Engineer: How does a nanobody grip a site where greasy helix faces sit beside acidic side chains and loops with polar backbone to satisfy? The target is an archaeal YkgJ family cysteine cluster protein.

Target sequence: MNAVARWQRMFRDRDDDWWTAGIQFTCLPDCGRCCDEPEGIVYLSEEDADRLAEHHQLTRAEWLARDARRVPDGSWVLESSRETSTCIYLDEAKRCTVYESKPAQCSAFPFWRENMVSDRSWGKTKRLCPGVDHPDAILVDADTIRLHLVADAHAERGFRESI

Starting nanobody: QVQLQESGGGLVQPGGSLRLSCAASGFDFSLYELYWVRQAPEKGLEWVSTISPKGTTIYYADSVKGRFTVSRDNAKNTLYLQMNSLKPEDAAQYYCAKFAISPSQYSSIYRGQGTQVTVSS

The two are predicted to dock like this:
């Protein structure tokens, strides 16, 4: 089942979702916890590659060779630090050095299908992300969450172009 | 500062066509994915279409695939939705949408006031 079909069903299951009343969330500007996961995988769209290449003043091919890698199915994913196995763009202060140009999958976090499937999976996400239920959080309504789930599904599709 | 303004809605008969426009300002239009979404009375938002920043990657909801065509003109900062073979179930308020991607607005979407599409026999 492709990613497009999956998120279309998520839009149709409004009354069954535990999060229909919305979720209190804010992204903390000094936080990099979602980037600090050893061996994490961030799939890249063509648009992500072009945006990050432009940010670094490189061509797509030059940027992919420098900061990305291929996984066994041929998909491009963001490279990891050799020392920590965490995101290559996580600096020593635990901040994302490319925050304004980050991949679409990172922009949809914490609103991913696997995080939202149950109260238990969300419980794990709350322990990871201090922005969930933070005192400065705002209500993210169900409609906004559904669009984030669409964005995550599209980012998860990735791309496999040879360079 | 981000502004999105939809237009082009109206009343059509089943099988008819409409072309929606979304005029955008207040951000670098060419750098963002854009979405068409719609909302029928007393329902949540339904995703309709996604178009990549350069217009090279496009997705449609199954319910509109083959009948609707999304496009963008980055020189005019305008997003379009061509709707053909309209059905009663397409009647809704249509919005173009963009995600906010700053720490203070991360959890938000921007959308306009919408434009109404009514399909009646």
């Amino acid at each position: 089942m492709n990613a497009v079909a999956r998120w279309q069903r998520m839009f149709r299951d409004r009354d069954d979702d535990w999060w229909t009343a919305g979720i209190q969330f804010t992204c903390l500007p000094d936080c990099g916890r979602c980037c600090d996961e050893p061996e994490g995988i961030v799939y890249l769209s063509e648009e992500d590659a072009d945006r990050l290449a432009e940010h670094h003043q490189l061509t797509r091919a030059e940027w992919l060779a420098r900061d990305a890698r291929r996984v066994p199915d041929g998909s491009w994913v963001l490279e990891s630090s050799r020392e920590t196995s965490t995101c290559i763009y996580l600096d020593e202060a635990k901040r994302c050095t490319v925050y304004e140009s980050k991949p679409a999958q990172c922009s949809a976090f914490p609103f991913w299908r696997e995080n939202m499937v149950s109260d238990r999976s969300w419980g794990k996400t709350k322990r990871l992300c201090p922005g969930v239920d933070h005192p400065d959080a705002i209500l993210v309504d169900a409609d906004t969450i559904r669009l984030h789930l669409v964005a995550d599904a599209h980012a998860e599709r990735g791309f496999r172009e040879s360079i | 500062q981000v502004q999105l303004q939809e237009s082009g809605g109206g009343l059509v008969q089943p099988g008819g066509s409409l072309r929606l426009s979304c005029a955008a300002s207040g951000f670098d239009f060419s750098l963002y994915e854009l979405y068409w979404v719609r909302q029928a009375p007393e329902k949540g938002l339904e995703w309709v279409s996604t178009i990549s920043p350069k217009g090279t990657t496009i997705y449609y909801a199954d319910s509109v695939k083959g009948r609707f065509t999304v496009s963008r003109d980055n020189a005019k900062n305008t997003l379009y939705l061509q709707m053909n073979s309209l059905k009663p179930e397409d009647a809704a308020q249509y919005y173009c949408a963009k995600f906010a991607i700053s720490p203070s607005q991360y959890s938000s979407i921007y959308r306009g006031q919408g434009t109404q599409v009514t399909v009646s026999s």

Analyst: It has to cover the nonpolar surface without stranding polar groups. Every structure and outcome here comes from computer prediction, with nothing measured in an assay. Numbering is sequential along each chain, not by an antibody scheme.

Engineer: What happens with Y35→F in CDR1, S52→N in CDR2, and Y106→H and S107→W in CDR3?

Analyst: Computed binding goes down, so the starting design remains the current lead. There, binder Y35 rests on target L147, S52 hydrogen-bonds to target E47, Y106 meets target C27, and S107 lies against target V140. The variant has no reliable pose. Tryptophan may be too bulky for the serine's place, but no edit can be blamed alone.

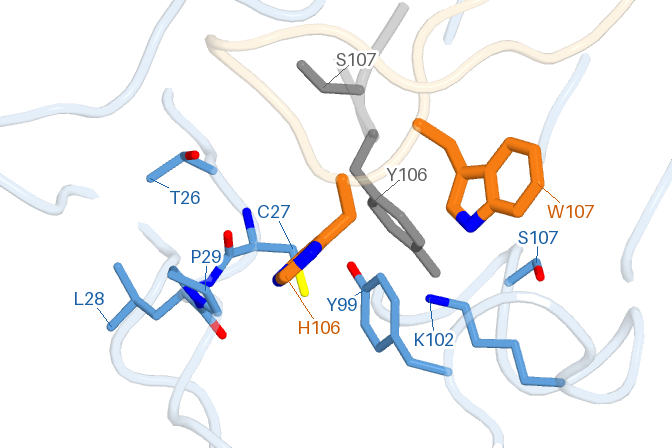
S107→W and Y106→H overlaid on the earlier pose near target C27, Y99 and K102, with old side chains gray, new ones orange and target residues blue. In every panel, a dashed line is a polar contact in that particular model; only those that persist from model to model count as bonds in the text.

Engineer: And I109→M in CDR3?

Analyst: That is expected to enhance affinity, and it carries forward. Isoleucine touches only target L147, whereas methionine also reaches D143 and T144. Its longer, flexible chain probably follows the helix better. Binder Y106 also gains a hydrogen bond to target S107.

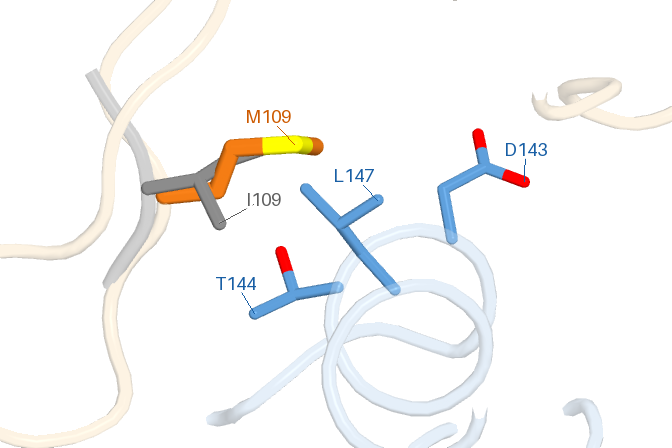
I109→M beside target D143, T144 and L147.

Engineer: What about F99→Y, also in CDR3?

Analyst: Computed binding goes down sharply, and the edit is dropped. Phenylalanine sits against target L147, H148 and A151, while the tyrosine design cannot be placed with confidence. The added hydroxyl may lack room or a partner on this largely nonpolar patch.

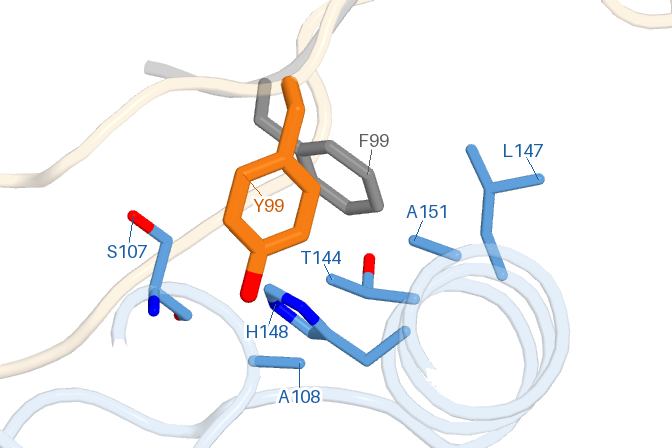
F99→Y overlaid on the earlier pose near target L147, H148 and A151.

Engineer: Suppose CDR3 takes P103→R, S107→G and S108→R.

Analyst: Together they are expected to enhance affinity greatly, and this becomes the current lead. R103 keeps proline's contacts with target P29 and Y99, adds C27, and hydrogen-bonds to the backbone of L28 and C31. Arginine's donors suit such loop carbonyls. G107 gives up serine's packing on target F25 and V140 but keeps the backbone bond to H148. Binder position 108 goes from grazing the target to no stable contact. Binder Y106 gains target F25 and a bond to the F109 backbone, while a few other contacts lapse. The credit belongs to the set.

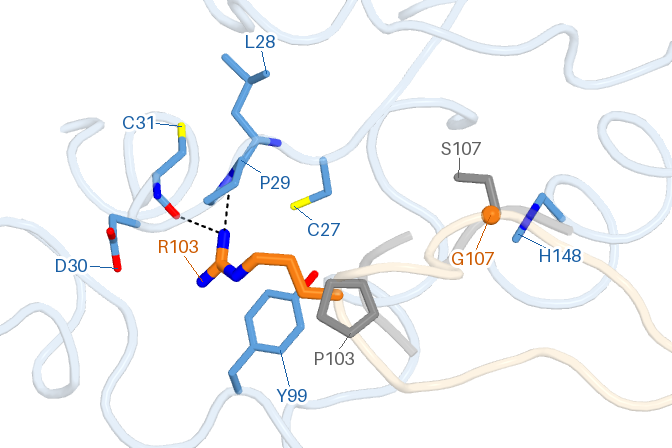
P103→R and S107→G with target C27, L28, P29, C31, Y99 and H148.

Engineer: How do S52→D and P53→N in CDR2 fare with I101→L in CDR3?

Analyst: They are expected to reduce affinity severely, and none is kept. Binder S52 and P53 both touch target E47, and I101 only brushes target Y99 and E100. No dependable pose emerges afterward. Repulsion between the new aspartate and E47 is plausible, but it is not isolated.

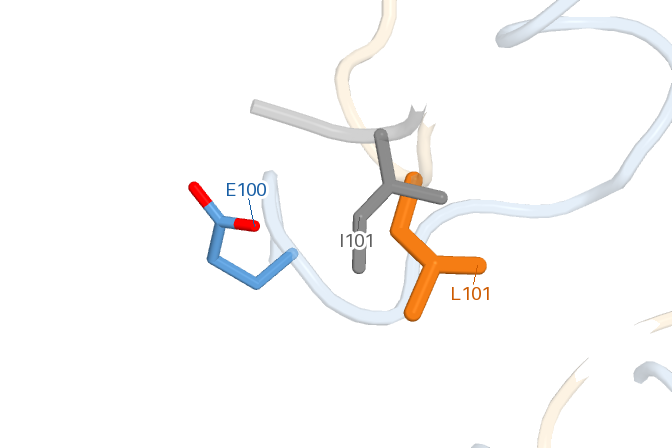
I101→L overlaid on the earlier pose near target E100.

Engineer: What of L34→M in CDR1, with A100→G and R103→P in CDR3?

Analyst: Computed binding is about unchanged, so the current lead stays. Binder positions 34 and 100 have no lasting target contact either way. Proline keeps only target Y99, losing arginine's loop hydrogen bonds, and binder F99 loses target A151. The contacts do not explain why this costs so little.

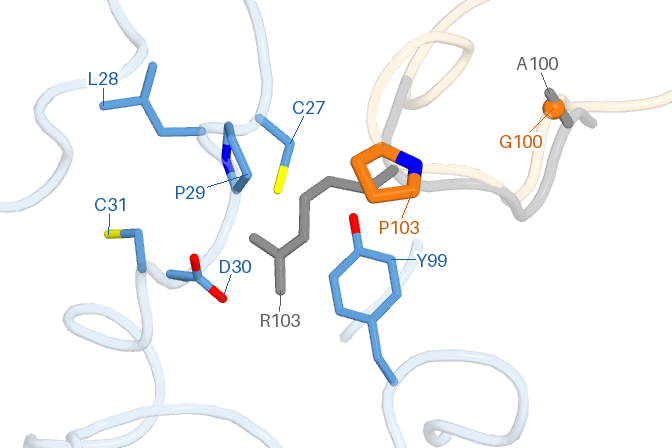
R103→P and A100→G with target C27 through C31 and Y99.

Engineer: And E33→D in CDR1?

Analyst: Expected affinity holds roughly level, and the edit is not adopted. Neither side chain steadily touches the target, so shortening it while keeping its charge probably changes little.

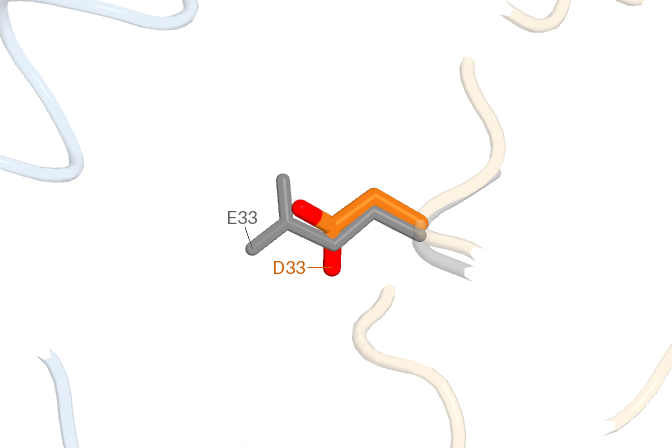
E33→D, with no target residue near enough to draw.

Engineer: What does T50→Y do in CDR2?

Analyst: It sends computed binding far down, so threonine stays. T50 both lies against and hydrogen-bonds to target H154. The variant's pose is uncertain, but a large ring probably cannot fit where that small polar side chain meets the helix.

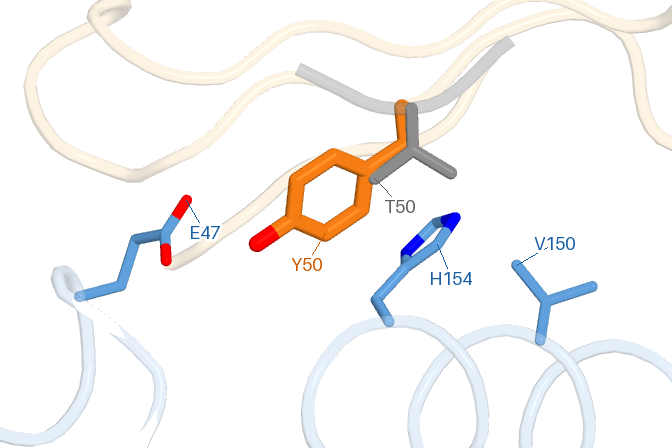
T50→Y with target E47, V150 and H154.

Engineer: How about R103→K in CDR3?

Analyst: It is expected to reduce affinity, and arginine is retained. Lysine still touches target P29 and Y99 but loses C27 and the backbone bonds to L28 and C31. Positive charge alone seems insufficient, and arginine's branched donor group may fit better. Still, the design with proline here holds level alongside other edits, so those bonds may not be essential.

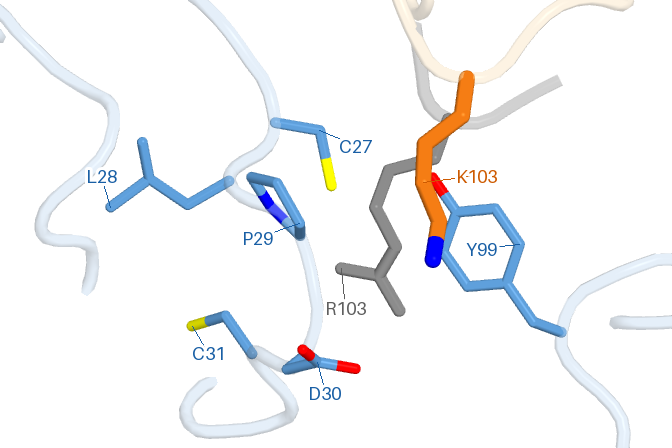
R103→K with target C27 through C31 and Y99.

Engineer: And F99→H in CDR3?

Analyst: Computed binding goes down steeply, leaving the current lead in place. The packing on target L147, H148 and A151 gives way to no trustworthy pose. Like tyrosine, histidine brings polarity to a patch that appears to prefer hydrocarbon.

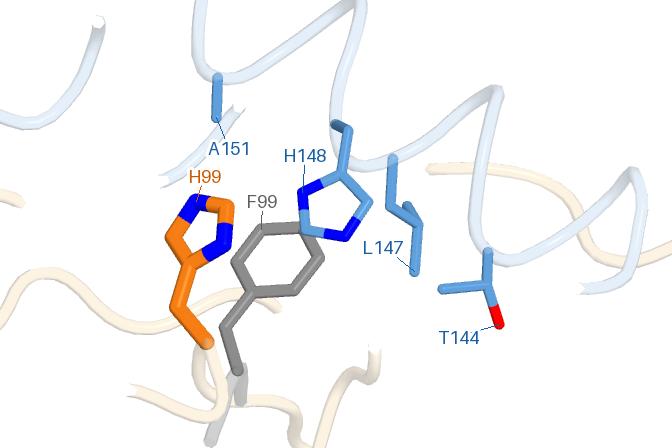
F99→H with target T144, L147, H148 and A151.

Engineer: What about F99→L?

Analyst: Computed binding goes up, and leucine joins the current lead. It keeps target L147 and H148, though it loses A151. Set beside tyrosine and histidine, this suggests that nonpolar character matters more than a ring. The contacts do not show why leucine beats phenylalanine.

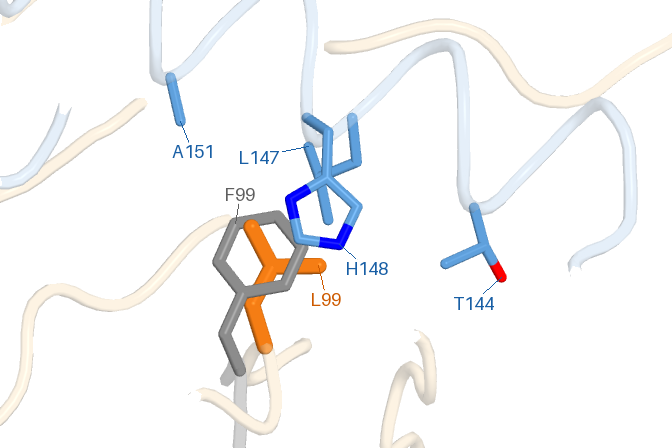
F99→L with target T144, L147, H148 and A151.

Engineer: Take P53→S and T56→S in CDR2, with Y106→Q in CDR3.

Analyst: Expected affinity is much the same, so the current lead stands. Q106 keeps tyrosine's packing on target F25, C27 and S107, and trades a bond to the C106 backbone for one to K102. S53 touches target E47 as proline does, and binder position 56 stays marginal. However, binder S52 and T57 lose their hydrogen bonds to E47, and binder E33 brings a like charge near it. Gains and losses may cancel.

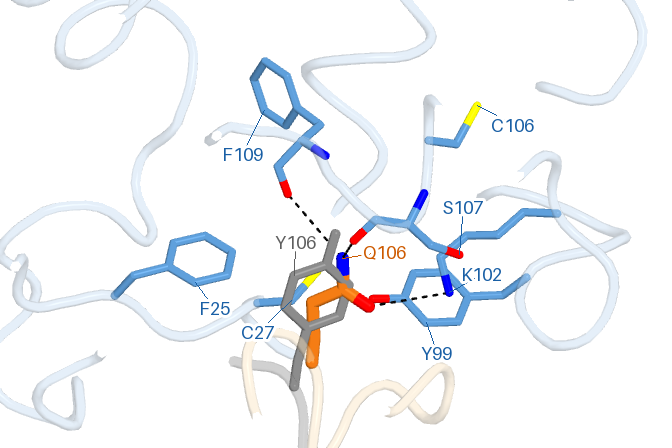
Y106→Q among target F25, C27, K102, C106, S107 and F109.

Engineer: And P53→S and Y106→Q with L31→R in CDR1 and I101→T in CDR3?

Analyst: This design is expected to enhance affinity and becomes the current lead. Where L31 has no steady partner, R31 forms a salt bridge with target E54. The S53 backbone bonds to target E47, and T101 keeps its backbone bond to target K102 while losing S107. Q106 loses target C27 but adds hydrogen bonds to Y99 and K102. Binder S52 and T57 again release E47, and binder D62 gains a bond to target Q8. The previous design points to R31 or T101 as the difference, plausibly the salt bridge, though binder position 56 differs too.

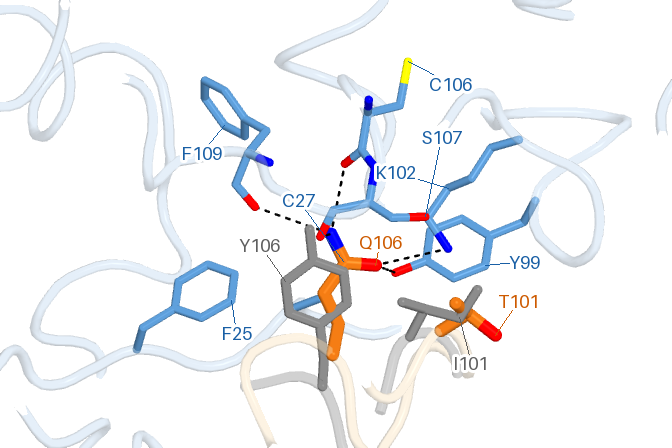
Y106→Q and I101→T with target F25, Y99, K102, C106, S107 and F109.

Engineer: What follows from R31→W and Y35→D in CDR1, plus Y59→L in CDR2?

Analyst: Computed binding goes down a long way, and all are discarded. W31 still hydrogen-bonds to target E54 but cannot form the salt bridge. D35 replaces a ring with a charge against nonpolar target L147, which is probably costly. L59 keeps target H154 but loses R157. Binder W47 and T50 also lose H154, although binder E33 and T57 pick it up. Any of these changes could contribute.

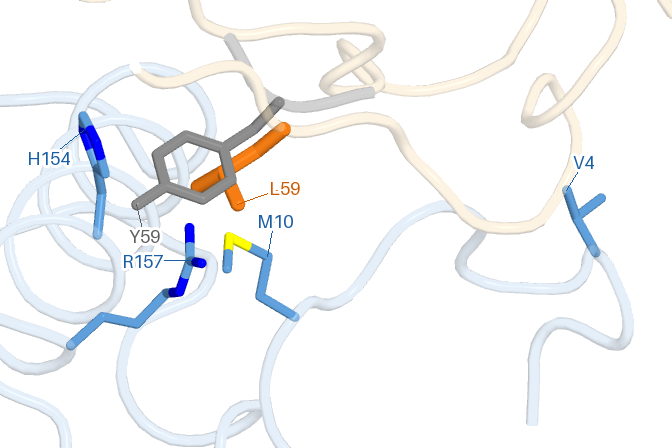
Y59→L near target V4, M10, H154 and R157.

Engineer: And Y59→L with L99→M and G107→I in CDR3?

Analyst: That set is expected to reduce affinity greatly, so the current lead is unchanged. L59 touches target W7 and R157 but leaves H154, while M99 keeps leucine's partners. Glycine skims target F25, F111, V140, T144 and H148, yet isoleucine finds no stable contact. Binder R103 loses its loop hydrogen bonds, and T50 its packing on target H154. Bulk at binder position 107 may displace CDR3, though the edits cannot be separated.

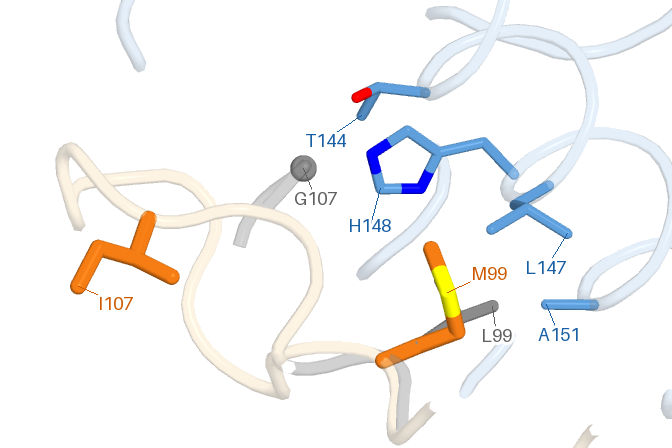
G107→I and L99→M near target T144, L147, H148 and A151, with the old binder overlaid on the new pose.

Engineer: Which design comes out best overall?

Analyst: The one carrying L31→R, P53→S, F99→L, I101→T, P103→R, Y106→Q, S107→G, S108→R and I109→M. Its computed binding is far above the start's, and its interface is confidently predicted.

Its sequence: QVQLQESGGGLVQPGGSLRLSCAASGFDFSRYELYWVRQAPEKGLEWVSTISSKGTTIYYADSVKGRFTVSRDNAKNTLYLQMNSLKPEDAAQYYCAKLATSRSQQGRMYRGQGTQVTVSS

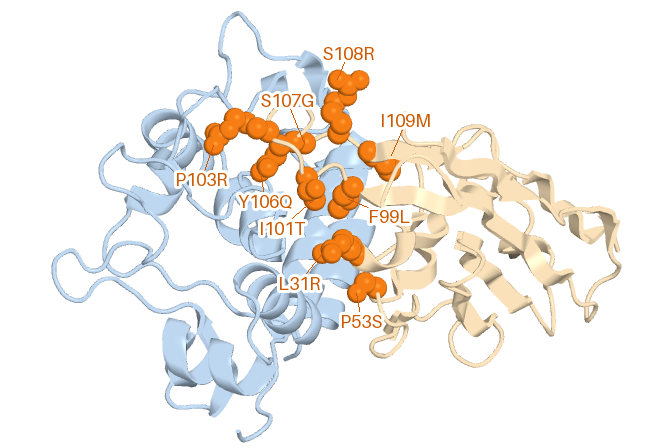
The whole final complex, target pale blue and binder pale orange, with side chains that differ from the start as orange spheres.

Engineer: So what does this target want from a binder?

Analyst: The predictions favor hydrophobic cover around target L147, supplied by binder Y35, V37, L99 and M109. Around target H154 they favor a small polar T50 flanked by aromatic W47 and Y59. Target backbone is best met by hydrogen-bonding side chains, with arginine over lysine at binder position 103 and glutamine or tyrosine at 106. Binder G107, and R31 facing target E54, are favored as parts of combined edits.

They disfavor polar rings at binder position 99 and a large ring at 50. Less certainly, since those edits come in groups, they also disfavor bulk at 107, leucine at 59, and aspartate placed against target L147 or E47.